# Fitting a minibinder to a DUF5947 family protein

A tryptophan sits on a loop at one end of this binding site, which continues across strands and loops dotted with leucines, prolines and acidic residues. The target is a DUF5947 family protein from Solirubrobacter, possibly just one domain of it, and the binder is a 73-residue helical miniprotein. All structures and outcomes here are computed, and none comes from an assay.

Target: MPGASSGLMRLAQRSTVEREAALEHCELCGTPIPADHRHVLELATRDVKCACRPCGLLFERSDRMKLIPGDVRRVGDIDLGLPVEIVFCVRINGATKAFYPSPVGPTESLLAVDPGVELADDVEALLVNRGHAWIVGIDVCFALVGVVRTHWRGLTGGAEVRRELDTFFAGLDRRSRG

Starting binder: GREEIIERLKKYQREFREILRDELGASESEIEKVEKFFDRLISKAEATDSEELTARLLMEALQAMPVIAFFLQ

Predicted structure:
């Protein structure tokens, strides 16, 4: 039983993760989707939506939604000149806009920045953490804002959000090693 | 008014500078970065006649200060 129990435990753990993933649904058509799925950006609202593969393919050719890239690319170190350690930039309507995560959501900076890299309009972001920079899909930035909103406590954040941010960026580093 | 908002920005810059130095132990380079940030907000507020834009610049400063403080702790 020990060897079979060990293998069974690993299969059970995977099955539990897969069951939780199957509870997520495509926000466009309603079909269940796996935990590892793509997202689309609705251009009119700038909302990120979970998408099944068929809906992702359908909206590749749409001018109402854009499929968000799934890759994470390390691009070296970049200093945007803002005093917050985490900043992301998106190109919207021909202009680069900078945001930083805050407990009330993404805060747009009204100060101009130069990211120094090319970004696909709307769906790519330059994400900077303590000078380290990546090009990511905008869904990564929404997830980051979610971490901050969910875990921020009190006036100055607290230890939990710090640990969650460390975990988030460690995961981002693993995804970018290719 | 607009002038009052700009004076509040300058007041927050001075007060936050002291917090950075005295309470958060920020390095000289960290303080310089924050000072430049506030200088840019204030310059933009002084360059516009829009009270709405000036109020948004104050709001950015208010939202940024706890985030900056978080990263310095």
């Amino acid at each position: 039983m020990p060897g079979a129990s060990s293998g069974l435990m690993r299969l059970a753990q995977r099955s539990t993760v897969e069951r939780e993933a199957a509870l997520e649904h495509c926000e466009l058509c309603g079909t269940p989707i796996p935990a590892d799925h793509r997202h689309v950006l609705e251009l009119a609202t700038r909302d990120v939506k979970c998408a099944c593969r068929p809906c992702g393919l359908l909206f590749e050719r749409s001018d109402r939604m854009k499929l968000i890239p799934g890759d994470v690319r390390r691009v070296g170190d970049i200093d945007l000149g803002l005093p917050v350690e985490i900043v992301f930039c998106v190109r919207i309507n021909g202009a680069t806009k900078a945001f930083y995560p805050s407990p009330v959501g993404p805060t747009e900076s009204l100060l101009a920045v130069d990211p120094g890299v090319e970004l696909a309009d709307d769906v790519e972001a330059l994400l900077v953490n303590r000078g380290h920079a990546w090009i990511v899909g905008i869904d990564v930035c929404f997830a980051l804002v979610g971490v901050v909103r969910t875990h921020w406590r009190g006036l100055t954040g607290g230890a939990e959000v710090r640990r969650e941010l460390d975990t988030f960026f460690a995961g981002l580093d693993r995804r970018s090693r290719g | 008014g607009r002038e009052e908002i700009i004076e509040r920005l300058k007041k927050y810059q001075r007060e936050f500078r002291e917090i950075l130095r005295d309470e958060l132990g920020a390095s000289e380079s960290e303080i310089e970065k924050v000072e430049k940030f506030f200088d840019r907000l204030i310059s933009k507020a002084e360059a516009t006649d829009s009270e709405e834009l000036t109020a948004r610049l104050l709001m950015e400063a208010l939202q940024a200060m706890p985030v900056i403080a978080f990263f310095l702790q």

Each candidate applies swaps to the current lead, initially the starting binder, and is compared with it.

## 1. L57M, E60D and A64L

Do these swaps compromise binding? Prediction: yes, severely.

All three lie on helix 3. In the lead, Leu57 touches the target's Leu110, Ala64 rests on its Tyr100, and Glu60 hydrogen-bonds to Tyr100, Ser109 and the Leu110 backbone. The candidate has no reliable pose. A shorter aspartate might fall short of those partners, or leucine might crowd Tyr100, but the effects cannot be separated.

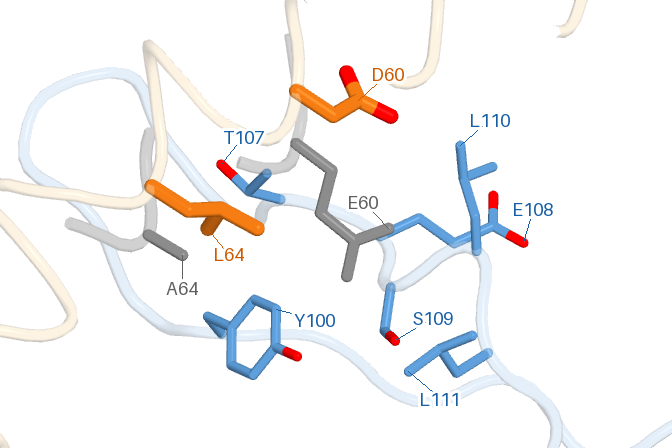
E60D and A64L near the target's Tyr100, Ser109 and Leu110, with old side chains gray, new ones orange and target residues blue. Throughout, dashed lines are the polar contacts of just the one model drawn; the discussion ignores those that don't recur across predictions.

## 2. K36R

What does K36R do to affinity? Prediction: leaves it about unchanged.

Neither lysine nor arginine at this helix 2 position makes steady contact with the target. The binder's Phe70 loses a backbone hydrogen bond to the target's Arg162, at no apparent cost. The lead stays.

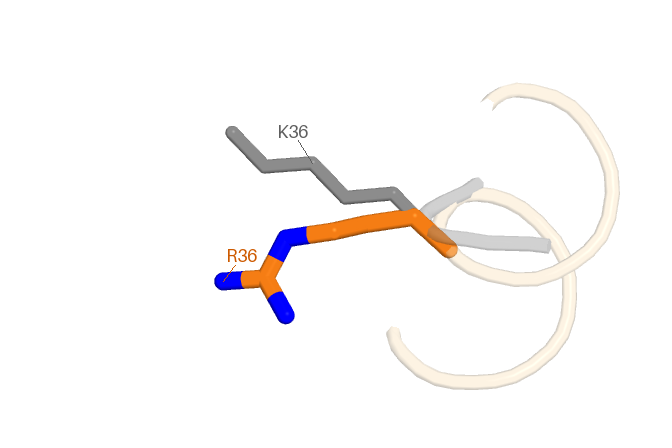
K36R, with no target residue close enough to draw.

## 3. E60R and F70N

Does this pair leave binding better or worse? Prediction: far worse.

Near the end of helix 3, Phe70 nestles among the target's Trp152, Thr156, Gly157, Val161, Arg162 and Leu165. Asparagine is a small, polar substitute for that ring, while E60R reverses the charge of a hydrogen-bonding hub. Either could explain why the model cannot place this candidate with confidence.

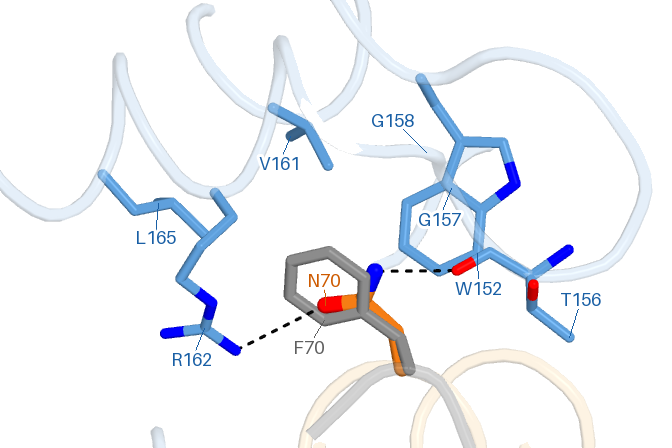
F70N among the target's Trp152, Val161, Arg162 and Leu165.

## 4. Y12H and Q63I

Gain, loss or neutral for binding? Prediction: a gain.

On helix 3, Gln63 touches and hydrogen-bonds to the target's Thr107. Isoleucine gives up the bond but lies against both Thr107 and Val104, suggesting that this spot suits a nonpolar side chain. Position 12, on helix 1, has no steady contact either way, though its contribution cannot be excluded. Both swaps carry forward.

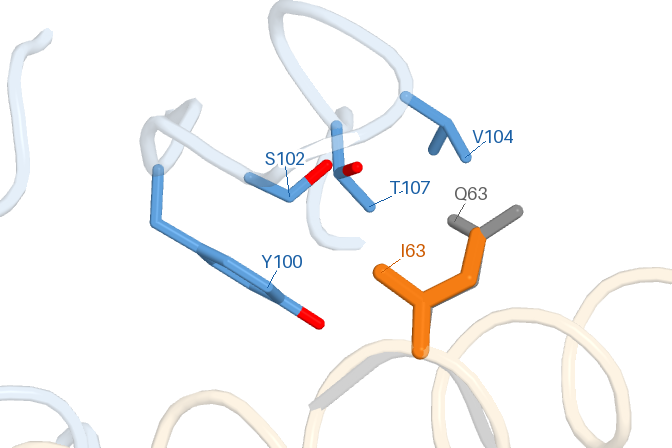
Q63I beside the target's Val104 and Thr107.

## 5. S27T, K33R and P66L

Do these swaps weaken binding? Prediction: no, they improve it.

On helix 2, Arg33 keeps lysine's salt bridge to the target's Asp79, trading contacts with Gly81 and Pro83 for a hydrogen bond to the Leu82 backbone. On helix 3, Pro66 only grazes the target's Trp152 and Leu155, whereas leucine settles against both and Pro103. Removing proline may also steady the helix.

Loop position 27 has no steady contact. Elsewhere, the binder's Lys44 and Ile68 pick up the target's Leu110 and Val84, respectively. No swap earns sole credit, and all three join the current lead.

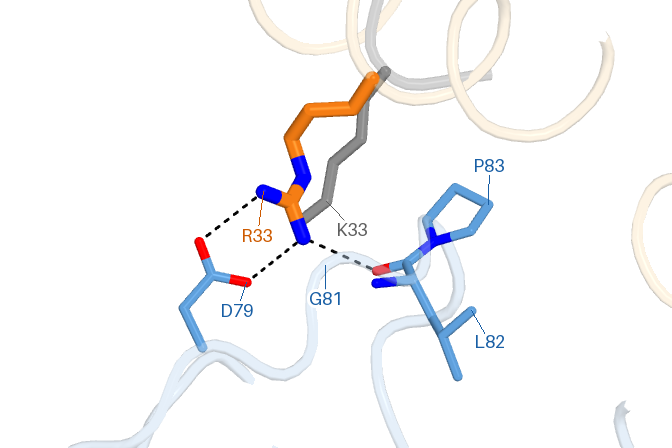
K33R near the target's Asp79 and Leu82.

## 6. E60A, A64Y and F71W

How does affinity respond to this trio? Prediction: it drops sharply.

Tyr64 spreads beyond the target's Tyr100 to Val84, Thr107 and Ser109, adding backbone hydrogen bonds. Late in helix 3, Trp71 keeps phenylalanine's contacts with the target's Glu85, Ile86 and Leu165, and adds Tyr100 and Arg162. Ala60, however, loses all of glutamate's hydrogen bonds. That loss is a plausible cause, as is crowding by the larger rings.

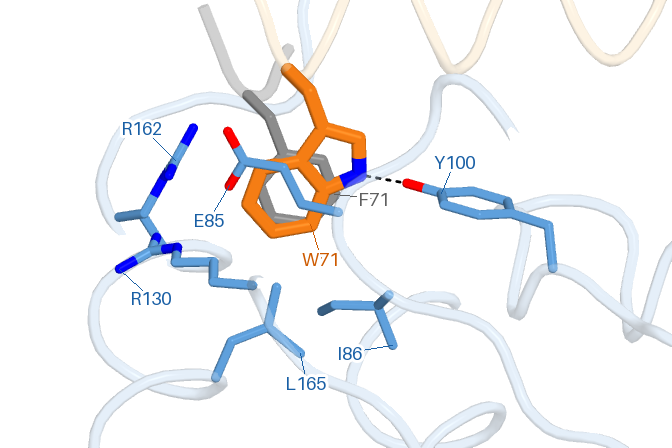
F71W near the target's Glu85, Ile86, Tyr100 and Arg162.

## 7. L66Q

Is binding better or worse with L66Q? Prediction: neither, it looks about equal.

Glutamine stays against the target's Trp152 and exchanges leucine's packing on Pro103 and Leu155 for a hydrogen bond to the Leu155 backbone. The trade seems even, so Leu66 remains.

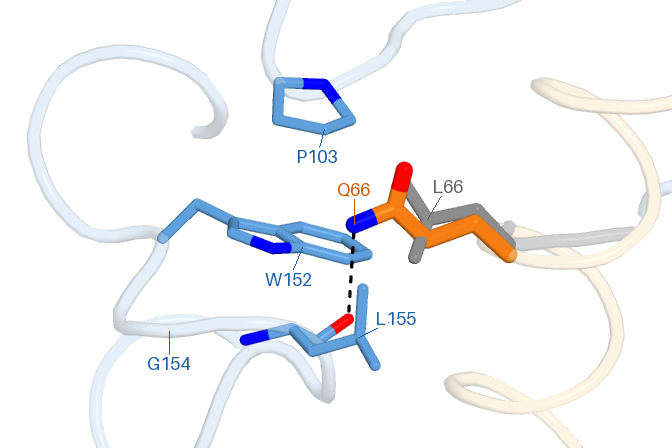
L66Q beside the target's Pro103, Trp152 and Leu155.

## 8. E28D and Q73N

Is this pair a gain, a loss or neutral? Prediction: neutral.

Position 28 on helix 2 has no steady contact before or after. At the binder's tail, Gln73 hydrogen-bonds to the target's Thr156 backbone, while the shorter asparagine merely brushes Thr156 and Arg162. That bond appears dispensable. Neither swap is kept.

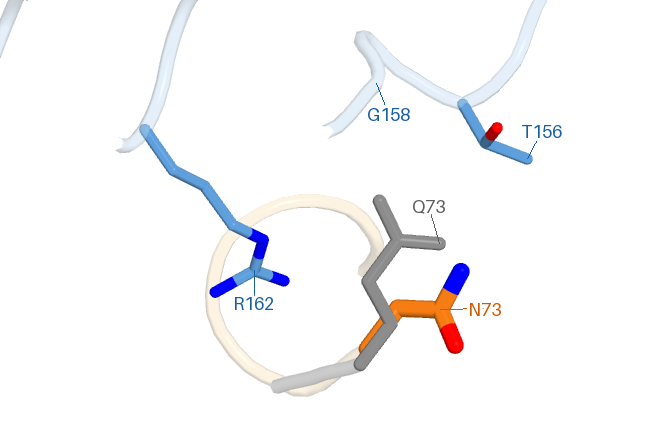
Q73N near the target's Thr156 and Arg162.

## 9. R40L, L53F and E60Y

Does binding suffer with these swaps? Prediction: yes, greatly.

Arg40 on helix 2 lies against the target's Leu111 and hydrogen-bonds to its Ala112 backbone, and Leu53 on helix 3 skims its Leu110. The candidate yields no dependable pose. A bulky tyrosine may disrupt Glu60's network, but the other swaps could share the blame.

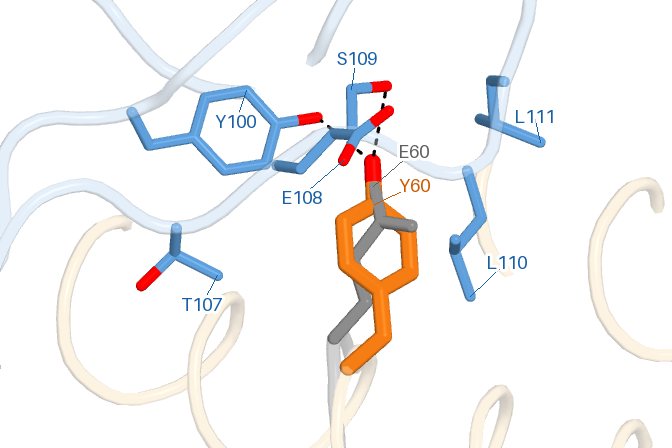
E60Y near the target's Tyr100, Ser109 and Leu110.

## 10. R33Y

What happens to affinity with R33Y? Prediction: it falls.

Tyrosine lies along the target's Asp79, Gly81, Leu82 and Pro83, hydrogen-bonding to Asp79 and the Gly81 backbone. It touches more of this loop than arginine does, but cannot form the salt bridge. A positive charge seems worth more here than extra contact, and Arg33 stays.

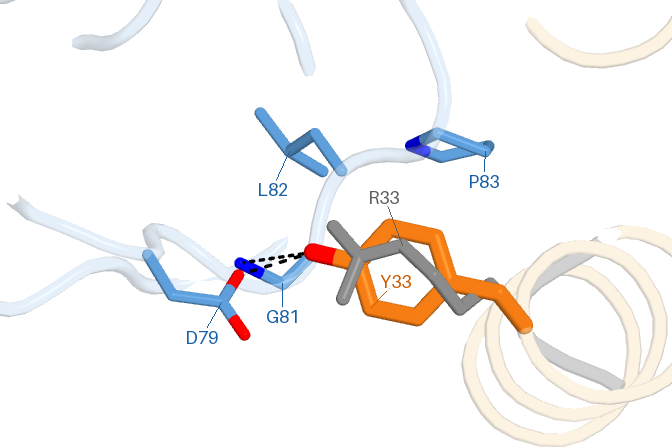
R33Y beside the target's Asp79, Gly81, Leu82 and Pro83.

## 11. L66I

With L66I, does the binder hold its target more tightly or less? Prediction: neither, the hold looks about the same.

Isoleucine retains the target's Trp152 and Leu155 but loses Pro103. Glutamine also does without Pro103, so that contact looks optional. The lead is unchanged.

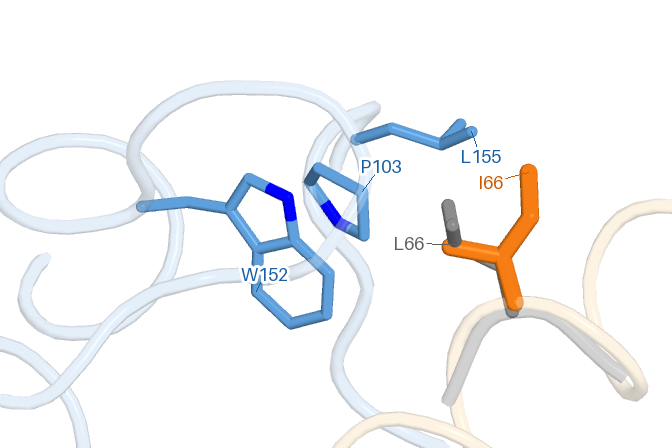
L66I near the target's Pro103, Trp152 and Leu155.

## 12. L53M

Does L53M count as a gain, a loss or neutral? Prediction: neutral.

The longer methionine turns a glancing touch on the target's Leu110 into fuller packing. The binder's Lys44, Arg56 and Leu57 also cover that leucine, perhaps leaving little to gain. Leu53 stays.

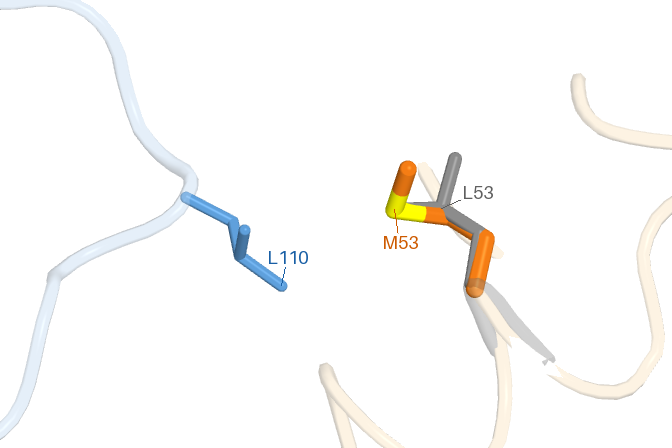
L53M beside the target's Leu110.

## 13. R40K, S43E and M59Q

Do these swaps compromise binding? Prediction: no, they roughly match the current lead.

Lys40 keeps arginine's contact with the target's Leu111 but drops the hydrogen bond to Ala112, which therefore seems inessential. Positions 43 on helix 2 and 59 on helix 3 have no steady contact in either form. None carries forward.

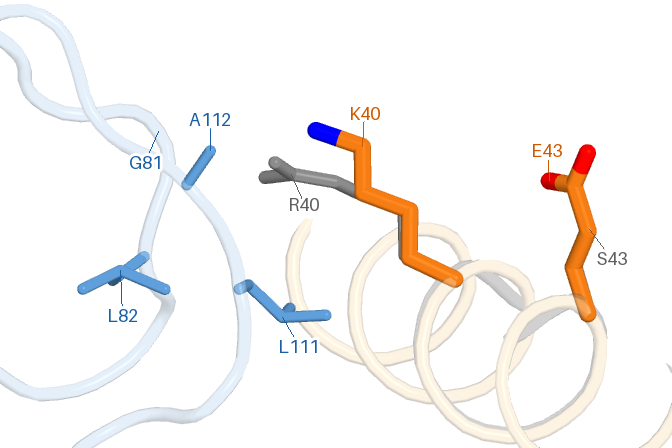
R40K and S43E, with the target's Leu111 and Ala112.

## 14. I68F

What does I68F do to affinity? Prediction: lowers it.

Ile68 on helix 3 meets the target's Pro83 and Val84, while phenylalanine keeps only Pro83. A flat, rigid ring may fit this loop less well than a compact, branched side chain. Ile68 stays.

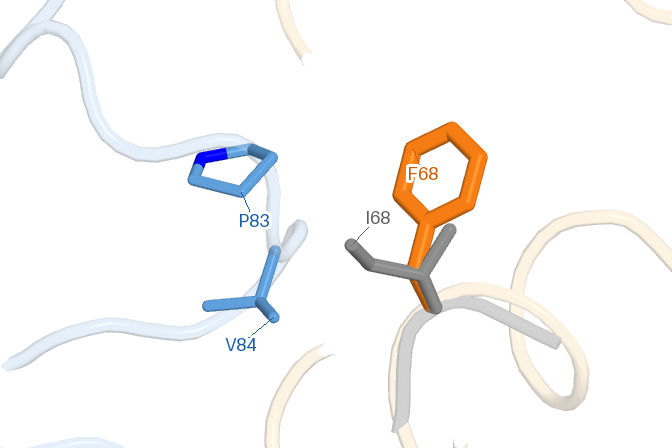
I68F beside the target's Pro83 and Val84.

## 15. F71D

Is binding better or worse with F71D? Prediction: better.

Aspartate gives up phenylalanine's packing on the target's Ile86 and Leu165, stays against Glu85 and hydrogen-bonds to its backbone. That bond may help, but the contacts do not fully explain the gain: Asp71 sits near Glu85's like charge, and the binder's Ile68 loses the target's Val84. The swap is kept.

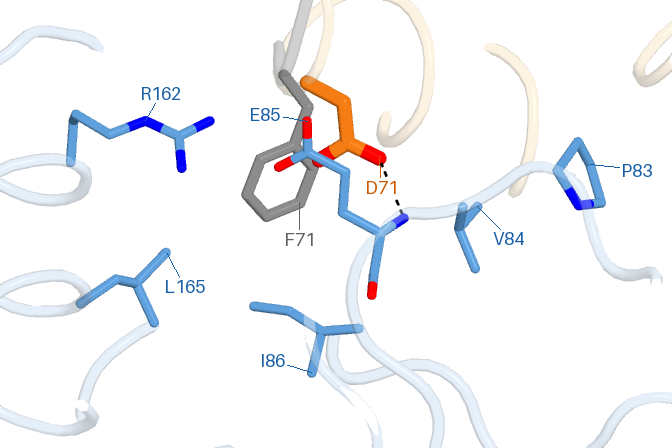
F71D near the target's Glu85, Ile86 and Leu165.

## What this target wants

Candidate 15 is the best design overall, carrying Y12H, S27T, K33R, Q63I, P66L and F71D. It is predicted to bind far better than the starting binder, with a confidently modelled interface.

Final binder: GREEIIERLKKHQREFREILRDELGATESEIERVEKFFDRLISKAEATDSEELTARLLMEALIAMLVIAFDLQ

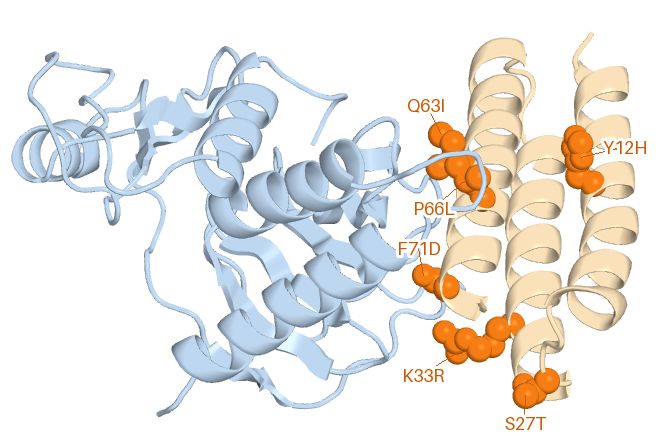
The final complex, with the target pale blue, the binder pale orange and side chains that differ from the start as orange spheres.

The predictions favor an interface built on helices 2 and 3. Binder position 33 prefers a positive charge facing the target's Asp79. Glu60 is worth preserving for its hydrogen bonds to the target's Tyr100, Ser109 and Leu110: every candidate replacing it fares far worse, although each carries other swaps too.

Nonpolar side chains supply much of the rest. The binder's Phe37, Leu41 and Leu57 cover the target's Leu82, Pro83, Leu110 and Leu111, though none is tested alone. The favored design also sets Ile63 against the target's Val104 and Thr107, Val67 against Val84, Ile68 against Pro83, and Phe70 between Trp152 and Leu165. Binder position 66 accepts leucine, isoleucine or glutamine about equally, and position 71 does better with aspartate than phenylalanine.

The predictions argue against tyrosine at binder position 33 and phenylalanine at 68 and, less certainly, against enlarging Ala64 or shrinking Phe70. On this surface, a larger side chain with more contacts is no guarantee of better predicted binding.